# Nanobody variants against a 4a-hydroxytetrahydrobiopterin dehydratase

The nanobody covered a mostly helical surface of 4a-hydroxytetrahydrobiopterin dehydratase from the Terrabacteria group. There, a helix bearing acidic and polar side chains ran beside a hydrophobic patch that included the target's C-terminus. All structures and binding effects described here were computed, not measured.

Target sequence: MKRLNEYEVEERLEGLAEWRVVDDEIVRVYTLDSFPAALDFVQEVGSIAEHLNHHPRIIIDHKNVTLAATTHDSGGLTSKDFELAEACDAI

Starting nanobody: QVQLQESGGGLVQPGGSLRLSCAASGFPVRNHRMSWVRQAPGEGREWVSSIGAGIGSTYYADSVKGRFTIARDNVKNTLYLLMDSLKSDDTAVYYCAKTKALAKNAIDADYWGQGTQVTVSS

Backbone model:
Amino acid sequence: MKRLNEYEVEERLEGLAEWRVVDDEIVRVYTLDSFPAALDFVQEVGSIAEHLNHHPRIIIDHKNVTLAATTHDSGGLTSKDFELAEACDAI
Amino acid sequence: QVQLQESGGGLVQPGGSLRLSCAASGFPVRNHRMSWVRQAPGEGREWVSSIGAGIGSTYYADSVKGRFTIARDNVKNTLYLLMDSLKSDDTAVYYCAKTKALAKNAIDADYWGQGTQVTVSS
Repeated sequence: MKRLNEYEVEERLEGLAEWRVVDDEIVRVYTLDSFPAALDFVQEVGSIAEHLNHHPRIIIDHKNVTLAATTHDSGGLTSKDFELAEACDAI
Repeated sequence: QVQLQESGGGLVQPGGSLRLSCAASGFPVRNHRMSWVRQAPGEGREWVSSIGAGIGSTYYADSVKGRFTIARDNVKNTLYLLMDSLKSDDTAVYYCAKTKALAKNAIDADYWGQGTQVTVSS
């Protein structure tokens, strides 16, 4: 899997306004209406991650769900990280 | 290909009961937020009830709370709406929908069924 350079990352982020780069990850916080809604959202994220065979770090804090994606084998961000982010934003 | 097919509507007296079914194909209903939405004559669409992905937390509009029950059967891949204590105000076309969990509008959906008519009349 090819690691994206800074310019490629910036280009891919143009379609992901609520995601930002933090170290070698892309990160977004989703705020749901309730804790059960947050759990339901995480279930949908899990289905996407399994389909793509690419899994984010998931933090559930009451109504807030943080997703952070990176590609460890490539040492940074790849197209898979952005594919995951795009799919999660369409939930 | 995704399909949602409602059935079980009909004519019923006030105080009566109906069970609506929505057979889904092309995706597992367990993995998505599923909703019932209704549209009365001359009105906009009104959200009725939702069931969330996974453990299936249930949600109801105030107008139907305590009278309607949303359920799903993951084996049959079918969504249900059990309607009790029906009133004339419940007369509407009822739609099954695969709805977006992140949208602010509760009727924002990826896919809709064709609808089934429920008429409550004395």

Residues are numbered sequentially along each chain, not by an antibody scheme. In the starting model, Asn31 of the binder's CDR1 lay against target Ser47, and Ala53 of CDR2 against target Glu44. In CDR3, Lys100 hydrogen-bonded to the backbone of target Ala90 and leaned on Ile91. Binder Leu102 nestled among target Tyr30, Phe41, Asp89 and Ile91, sharing a main-chain hydrogen bond with the last of these. Each trial mutated the incumbent, the best nanobody so far, and was compared with it.

Trial 1. Mutating alanine 101 to threonine in CDR3 was predicted to weaken binding greatly. The alanine had only grazed target Leu32, Glu44 and Ile91, and the variant could not be placed reliably on the target. Threonine adds a branch and a hydroxyl close to the backbone, but there were no dependable contacts to show whether either was responsible.

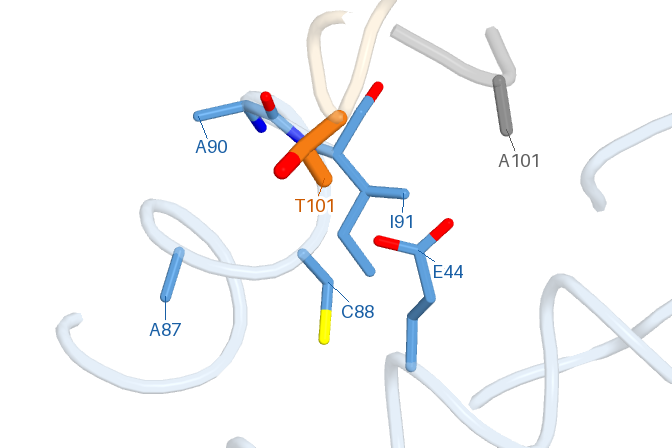
Alanine 101 to threonine, laid onto the earlier pose, with the old side chain gray, the new one orange, and target residues including Glu44, Ala90 and Ile91 blue. These views use one predicted model apiece and draw its polar contacts as dashes; the discussion ignores those that don't recur across predictions.

Trial 2. Alanine 53 to arginine in CDR2, together with alanine 101 to methionine in CDR3, was predicted to weaken binding sharply. Binder Ala53 had rested on target Glu44, and the double mutant had no trustworthy pose. Arginine might seem a natural partner for glutamate, but it may have been too long for a site that a methyl already reached. Neither mutation could be blamed separately.

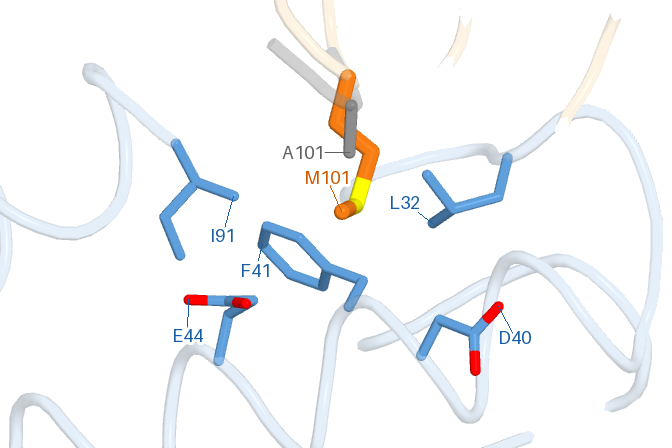
Alanine 101 to methionine, with target Leu32, Asp40, Phe41, Glu44 and Ile91.

Trial 3. Changing glycine 54 to alanine in CDR2 was predicted to weaken binding. The glycine had brushed target Gln43, and with alanine the binder's placement became uncertain. Glycine can adopt backbone angles that are costly for other residues, which may have mattered in this loop.

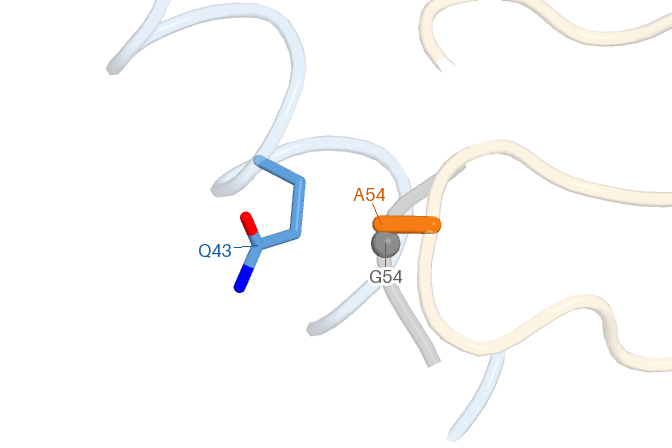
Glycine 54 to alanine, beside target Gln43.

Trial 4. Lysine 100 to arginine in CDR3 was predicted to strengthen binding, and the variant became the incumbent. Arginine kept the positive charge and the packing against target Ile91, although the lysine's hydrogen bond to the target Ala90 backbone was absent from this model. A flat guanidinium group is generally well suited to the exposed carbonyls at a helix end, but these contacts did not explain the gain.

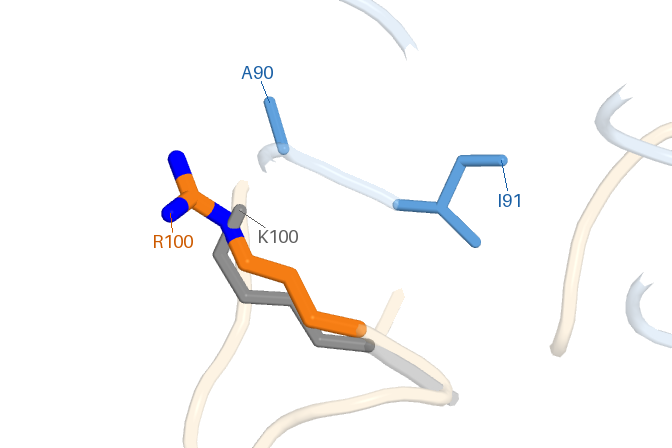
Lysine 100 to arginine, with target Ala90 and Ile91.

Trial 5. With glycine 52 to lysine in CDR2, binding was predicted to weaken severely. The glycine had made only glancing contact with target Asp40. Although lysine offered a complementary charge, no convincing complex emerged, suggesting that there was too little room for a side chain.

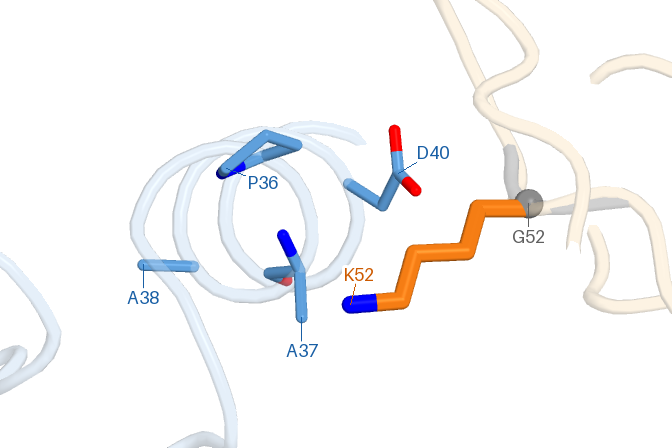
Glycine 52 to lysine, laid onto the earlier pose, near target Pro36, Ala37, Ala38 and Asp40.

Trial 6. Glycine 52 to serine and glycine 56 to alanine, both in CDR2, were together predicted to weaken binding greatly. Each glycine had just reached target Asp40, and the variant lacked a reliable pose. Even these small additions may have crowded or reshaped the loop, though their separate effects were unknown.

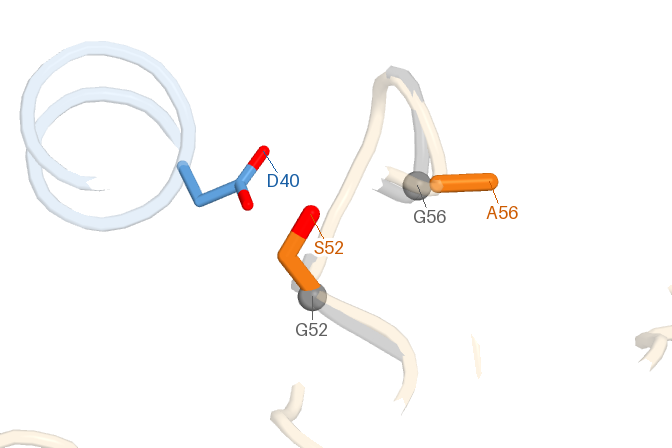
Glycine 52 to serine and glycine 56 to alanine, laid onto the earlier pose, beside target Asp40.

Trial 7. Alanine 101 to threonine, now next to binder Arg100, was predicted to strengthen binding and was carried forward. Where alanine had skimmed target Glu44 and Ile91, threonine packed against Phe41 and hydrogen-bonded to Glu44, suiting its partly nonpolar, partly polar character. Binder Arg100 also gained packing against target Ala90. The same mutation had fared badly beside Lys100 in trial 1, so its effect apparently depended on its neighbor.

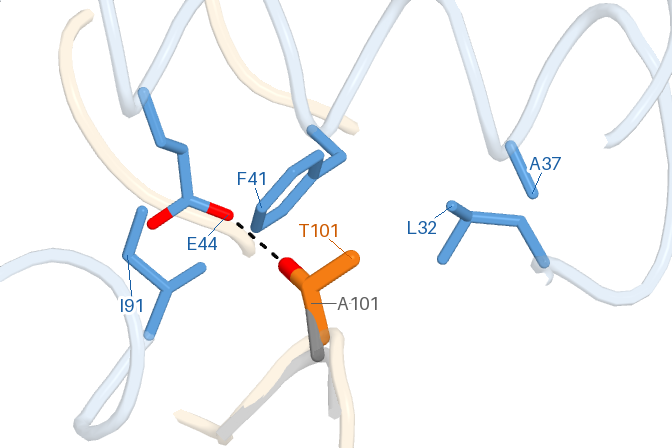
Alanine 101 to threonine, among target Leu32, Ala37, Phe41, Glu44 and Ile91.

Trial 8. Mutating glycine 52 to asparagine was predicted to weaken binding drastically. Asparagine lay more fully against target Asp40 than glycine had, but the binder shifted and its Tyr59 lost a hydrogen bond to that same aspartate. The new contact seemed to come at the expense of the way CDR2 was seated.

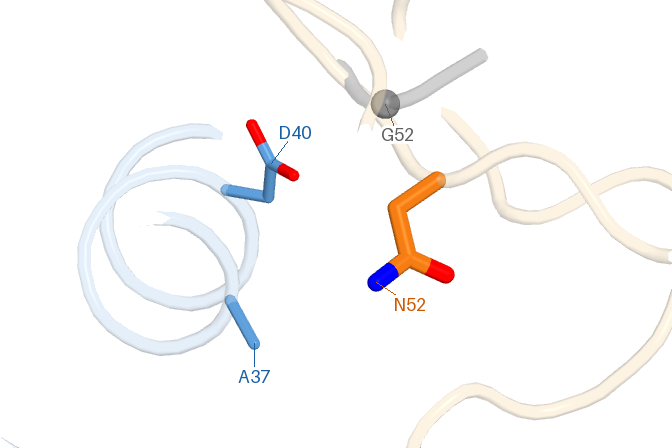
Glycine 52 to asparagine, with target Ala37 and Asp40.

Trial 9. Pairing glycine 52 to leucine with tyrosine 59 to histidine in CDR2 was predicted to weaken binding greatly. The tyrosine had donated a hydrogen bond to target Asp40, and the variant could not be positioned with confidence. The shorter histidine may have fallen short of the carboxylate, but bulk at binder position 52 could equally have explained the result.

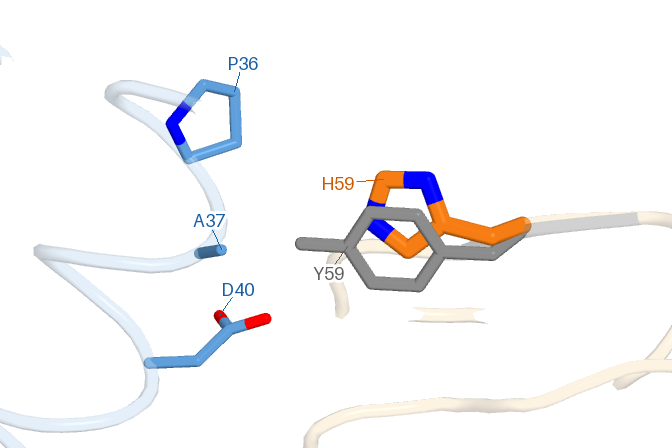
Tyrosine 59 to histidine, laid onto the earlier pose, near target Pro36, Ala37 and Asp40.

Trial 10. Threonine 101 to leucine and asparagine 105 to serine, both in CDR3, were predicted to strengthen binding, and both passed into the incumbent. Leucine gave up the hydrogen bond to target Glu44 but extended the packing from Phe41 to Leu32 and Asp40. Meanwhile, binder Arg33 gained a backbone hydrogen bond with target Glu44. Neither residue at binder position 105 touched the target consistently, so better filling of the hydrophobic patch was the likelier explanation, although no variant isolated it.

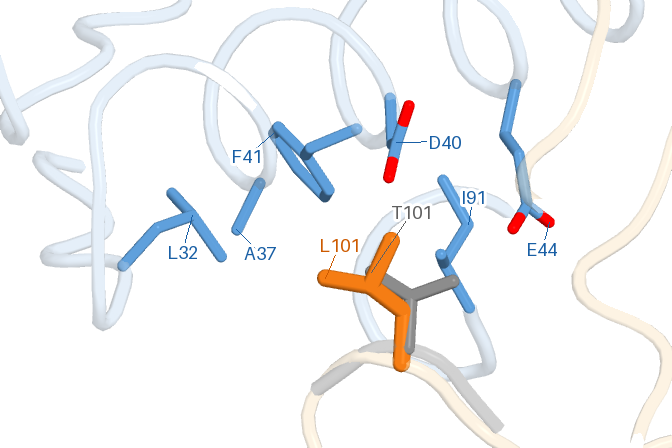
Threonine 101 to leucine, among target Leu32, Ala37, Asp40, Phe41, Glu44 and Ile91.

Trial 11. Alanine 53 to tyrosine, combined with tyrosine 59 to proline, was predicted to weaken binding severely. The original CDR2 residues had packed against target Glu44 and hydrogen-bonded to Asp40, respectively, and their replacements yielded no dependable pose. A ring at binder position 53 may have crowded the helix, while proline removed a hydroxyl and may have distorted the backbone.

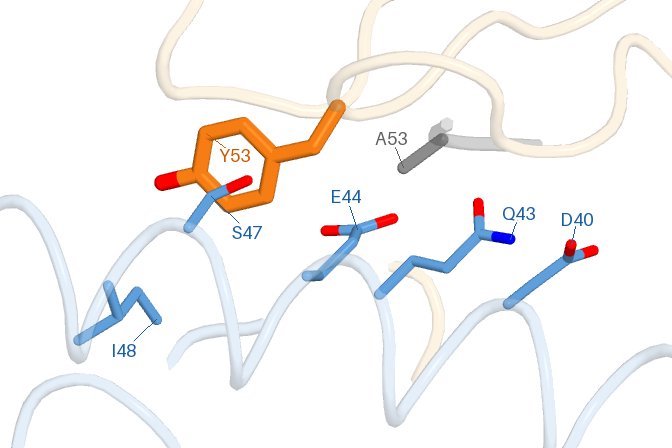
Alanine 53 to tyrosine, with target Asp40, Gln43, Glu44, Ser47 and Ile48.

Trial 12. With asparagine 31 to leucine in CDR1 and serine 57 to proline in CDR2, binding was predicted to weaken greatly. The asparagine's hydrogen bond to target Ser47 and the serine's to target Asp40 both disappeared. In a shifted pose, leucine met target Leu52 and proline made no lasting contact. Binder Tyr59 and Arg100 also lost their hydrogen bonds to target Asp40 and the Ala90 backbone. Binder Arg30 reached target His51, while at target Glu44, binder Arg33 traded its backbone hydrogen bond for a salt bridge and binder Ala53 gained a backbone hydrogen bond. These gains apparently did not compensate.

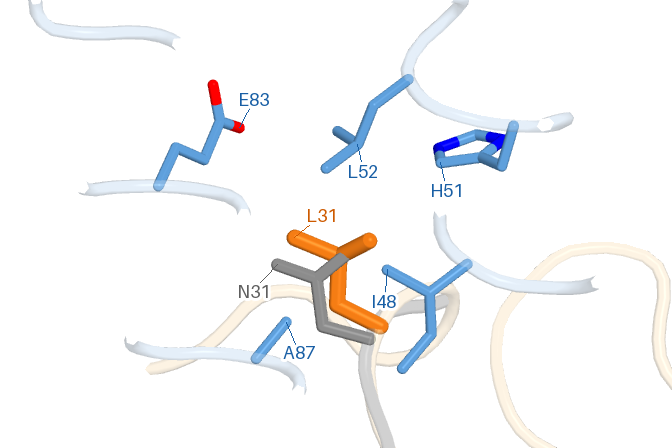
Asparagine 31 to leucine, with the old binder laid onto the new pose, near target Ile48, His51, Leu52 and Glu83.

Trial 13. Changing glycine 54 to histidine was predicted to weaken binding. Histidine turned a marginal contact with target Gln43 into packing and hydrogen-bonded to Ser47, and binder Ile55 also settled against target Gln43. The added contacts did not account for the outcome. Since alanine had also lost ground here, the loop may have preferred glycine's backbone freedom.

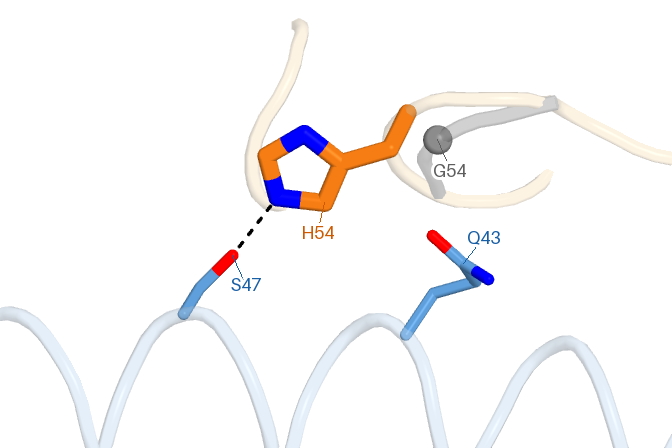
Glycine 54 to histidine, with target Gln43 and Ser47.

Trial 14. Arginine 30 to glutamate and asparagine 31 to leucine, both in CDR1, were predicted to weaken binding. The arginine had made no persistent contact, whereas glutamate lay against target His51, and leucine met target Leu52 and Glu83 in place of Ser47. The pose moved, with binder Arg33 exchanging its backbone hydrogen bond to target Glu44 for a salt bridge, and binder Ala53 gaining backbone hydrogen bonds to target Glu44 and Ser47. However, binder Ser57 and Tyr59 lost their bonds to target Asp40. As in trial 12, giving up Asp40 probably contributed to the cost.

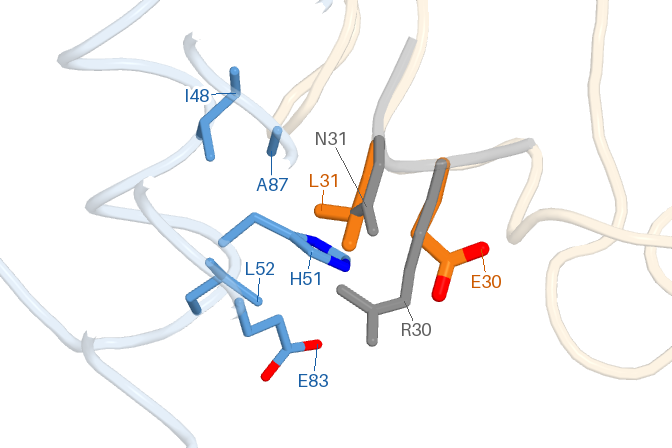
Arginine 30 to glutamate and asparagine 31 to leucine, with the old binder laid onto the new pose, near target His51, Leu52 and Glu83.

Trial 15. Leucine 101 to aspartate was predicted to weaken binding drastically. Leucine had covered target Leu32, Asp40 and Phe41, and with aspartate no credible pose remained. The mutation probably sacrificed hydrophobic packing while bringing a negative charge close to target Asp40 and Glu44.

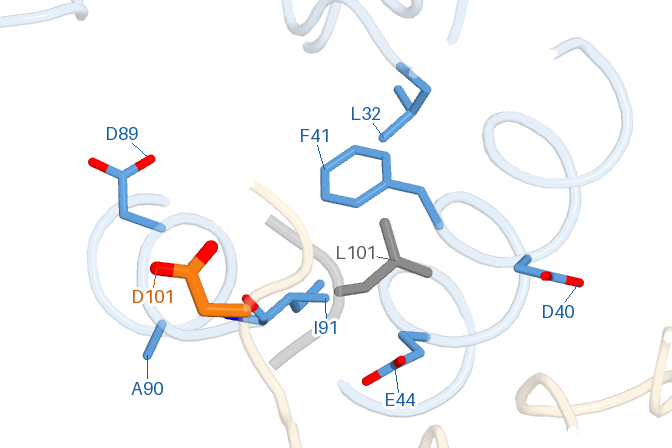
Leucine 101 to aspartate, laid onto the earlier pose, with target residues including Leu32, Asp40, Phe41 and Glu44.

Trial 16. Mutating glycine 52 to tyrosine was predicted to weaken binding sharply. With a large ring where glycine had skirted target Asp40, the binder had no well-defined placement. Lysine and asparagine had also done badly here on their own, which pointed to limited space or backbone geometry more than to any particular chemistry.

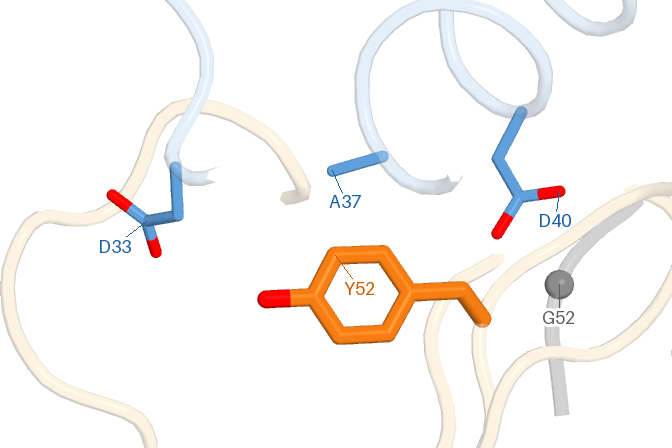
Glycine 52 to tyrosine, near target Asp33, Ala37 and Asp40.

Trial 17. Arginine 33 to glutamine in CDR1 was predicted to leave binding essentially unchanged, and the incumbent stayed. The backbone hydrogen bond with target Glu44 survived, suggesting that it did not need the positive charge. Binder Arg100 and Leu101 lost their packing against target Ile91 and Leu32, respectively, at little apparent cost.

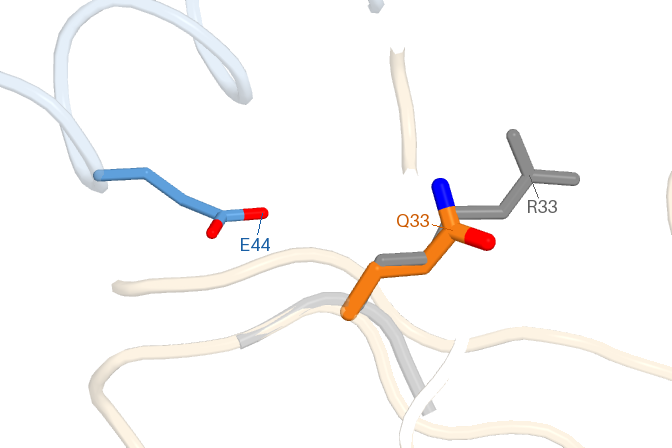
Arginine 33 to glutamine, beside target Glu44.

Trial 18. Isoleucine 55 to serine in CDR2, with leucine 101 to glycine in CDR3, was predicted to weaken binding greatly. The isoleucine had scarcely reached target Gln43, whereas the leucine had lain against target Leu32, Asp40 and Phe41. The variant could not be placed reliably. Emptying the hydrophobic patch was a plausible cause, though the mutations were not tested apart.

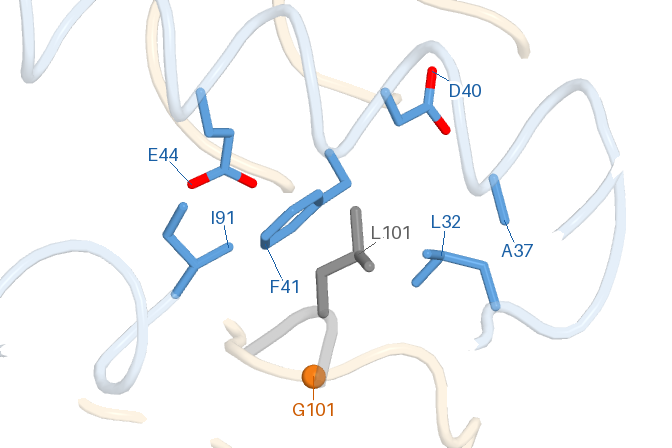
Leucine 101 to glycine, laid onto the earlier pose, with target residues including Leu32, Asp40 and Phe41.

The best design was the incumbent from trial 10, which was predicted to bind far more strongly than the start. Its net mutations, all in CDR3, were lysine 100 to arginine, alanine 101 to leucine and asparagine 105 to serine.

Final nanobody: QVQLQESGGGLVQPGGSLRLSCAASGFPVRNHRMSWVRQAPGEGREWVSSIGAGIGSTYYADSVKGRFTIARDNVKNTLYLLMDSLKSDDTAVYYCAKTRLLAKSAIDADYWGQGTQVTVSS

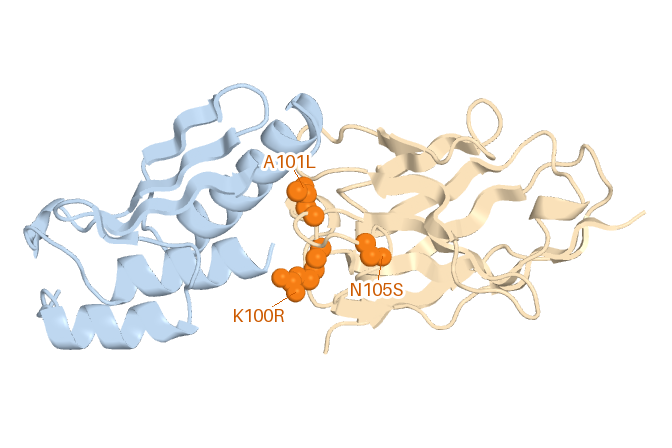
The final complex, with the target pale blue, the binder pale orange, and side chains that differ from the start as orange spheres.

The predictions favored a binder that covered the target's hydrophobic patch with CDR3 and met the adjoining helix with small or hydrogen-bonding residues. In the final model, binder Leu101 and Leu102 both lay against target Phe41, with the former also covering Leu32 and the latter Tyr30 and Ile91. Binder Arg100 packed against target Ala90 and Ile91 and hydrogen-bonded to the backbone of Asp89 and Ala90. Along the helix, the favored partners were hydroxyl-bearing binder Ser57 and Tyr59 for target Asp40, small binder Ala53 for target Glu44, and polar binder Asn31 for target Ser47. Binder position 33 accepted either arginine or glutamine.

The predictions also favored keeping glycine at binder position 54 and especially at 52, and avoiding an acidic side chain at 101. Less certainly, because the evidence came from paired mutations, they disfavored bulk at 53, proline at 57 or 59, leucine at 31 and glycine at 101. New contacts did not rescue any variant that shifted the binder and broke its hydrogen bonding to target Asp40.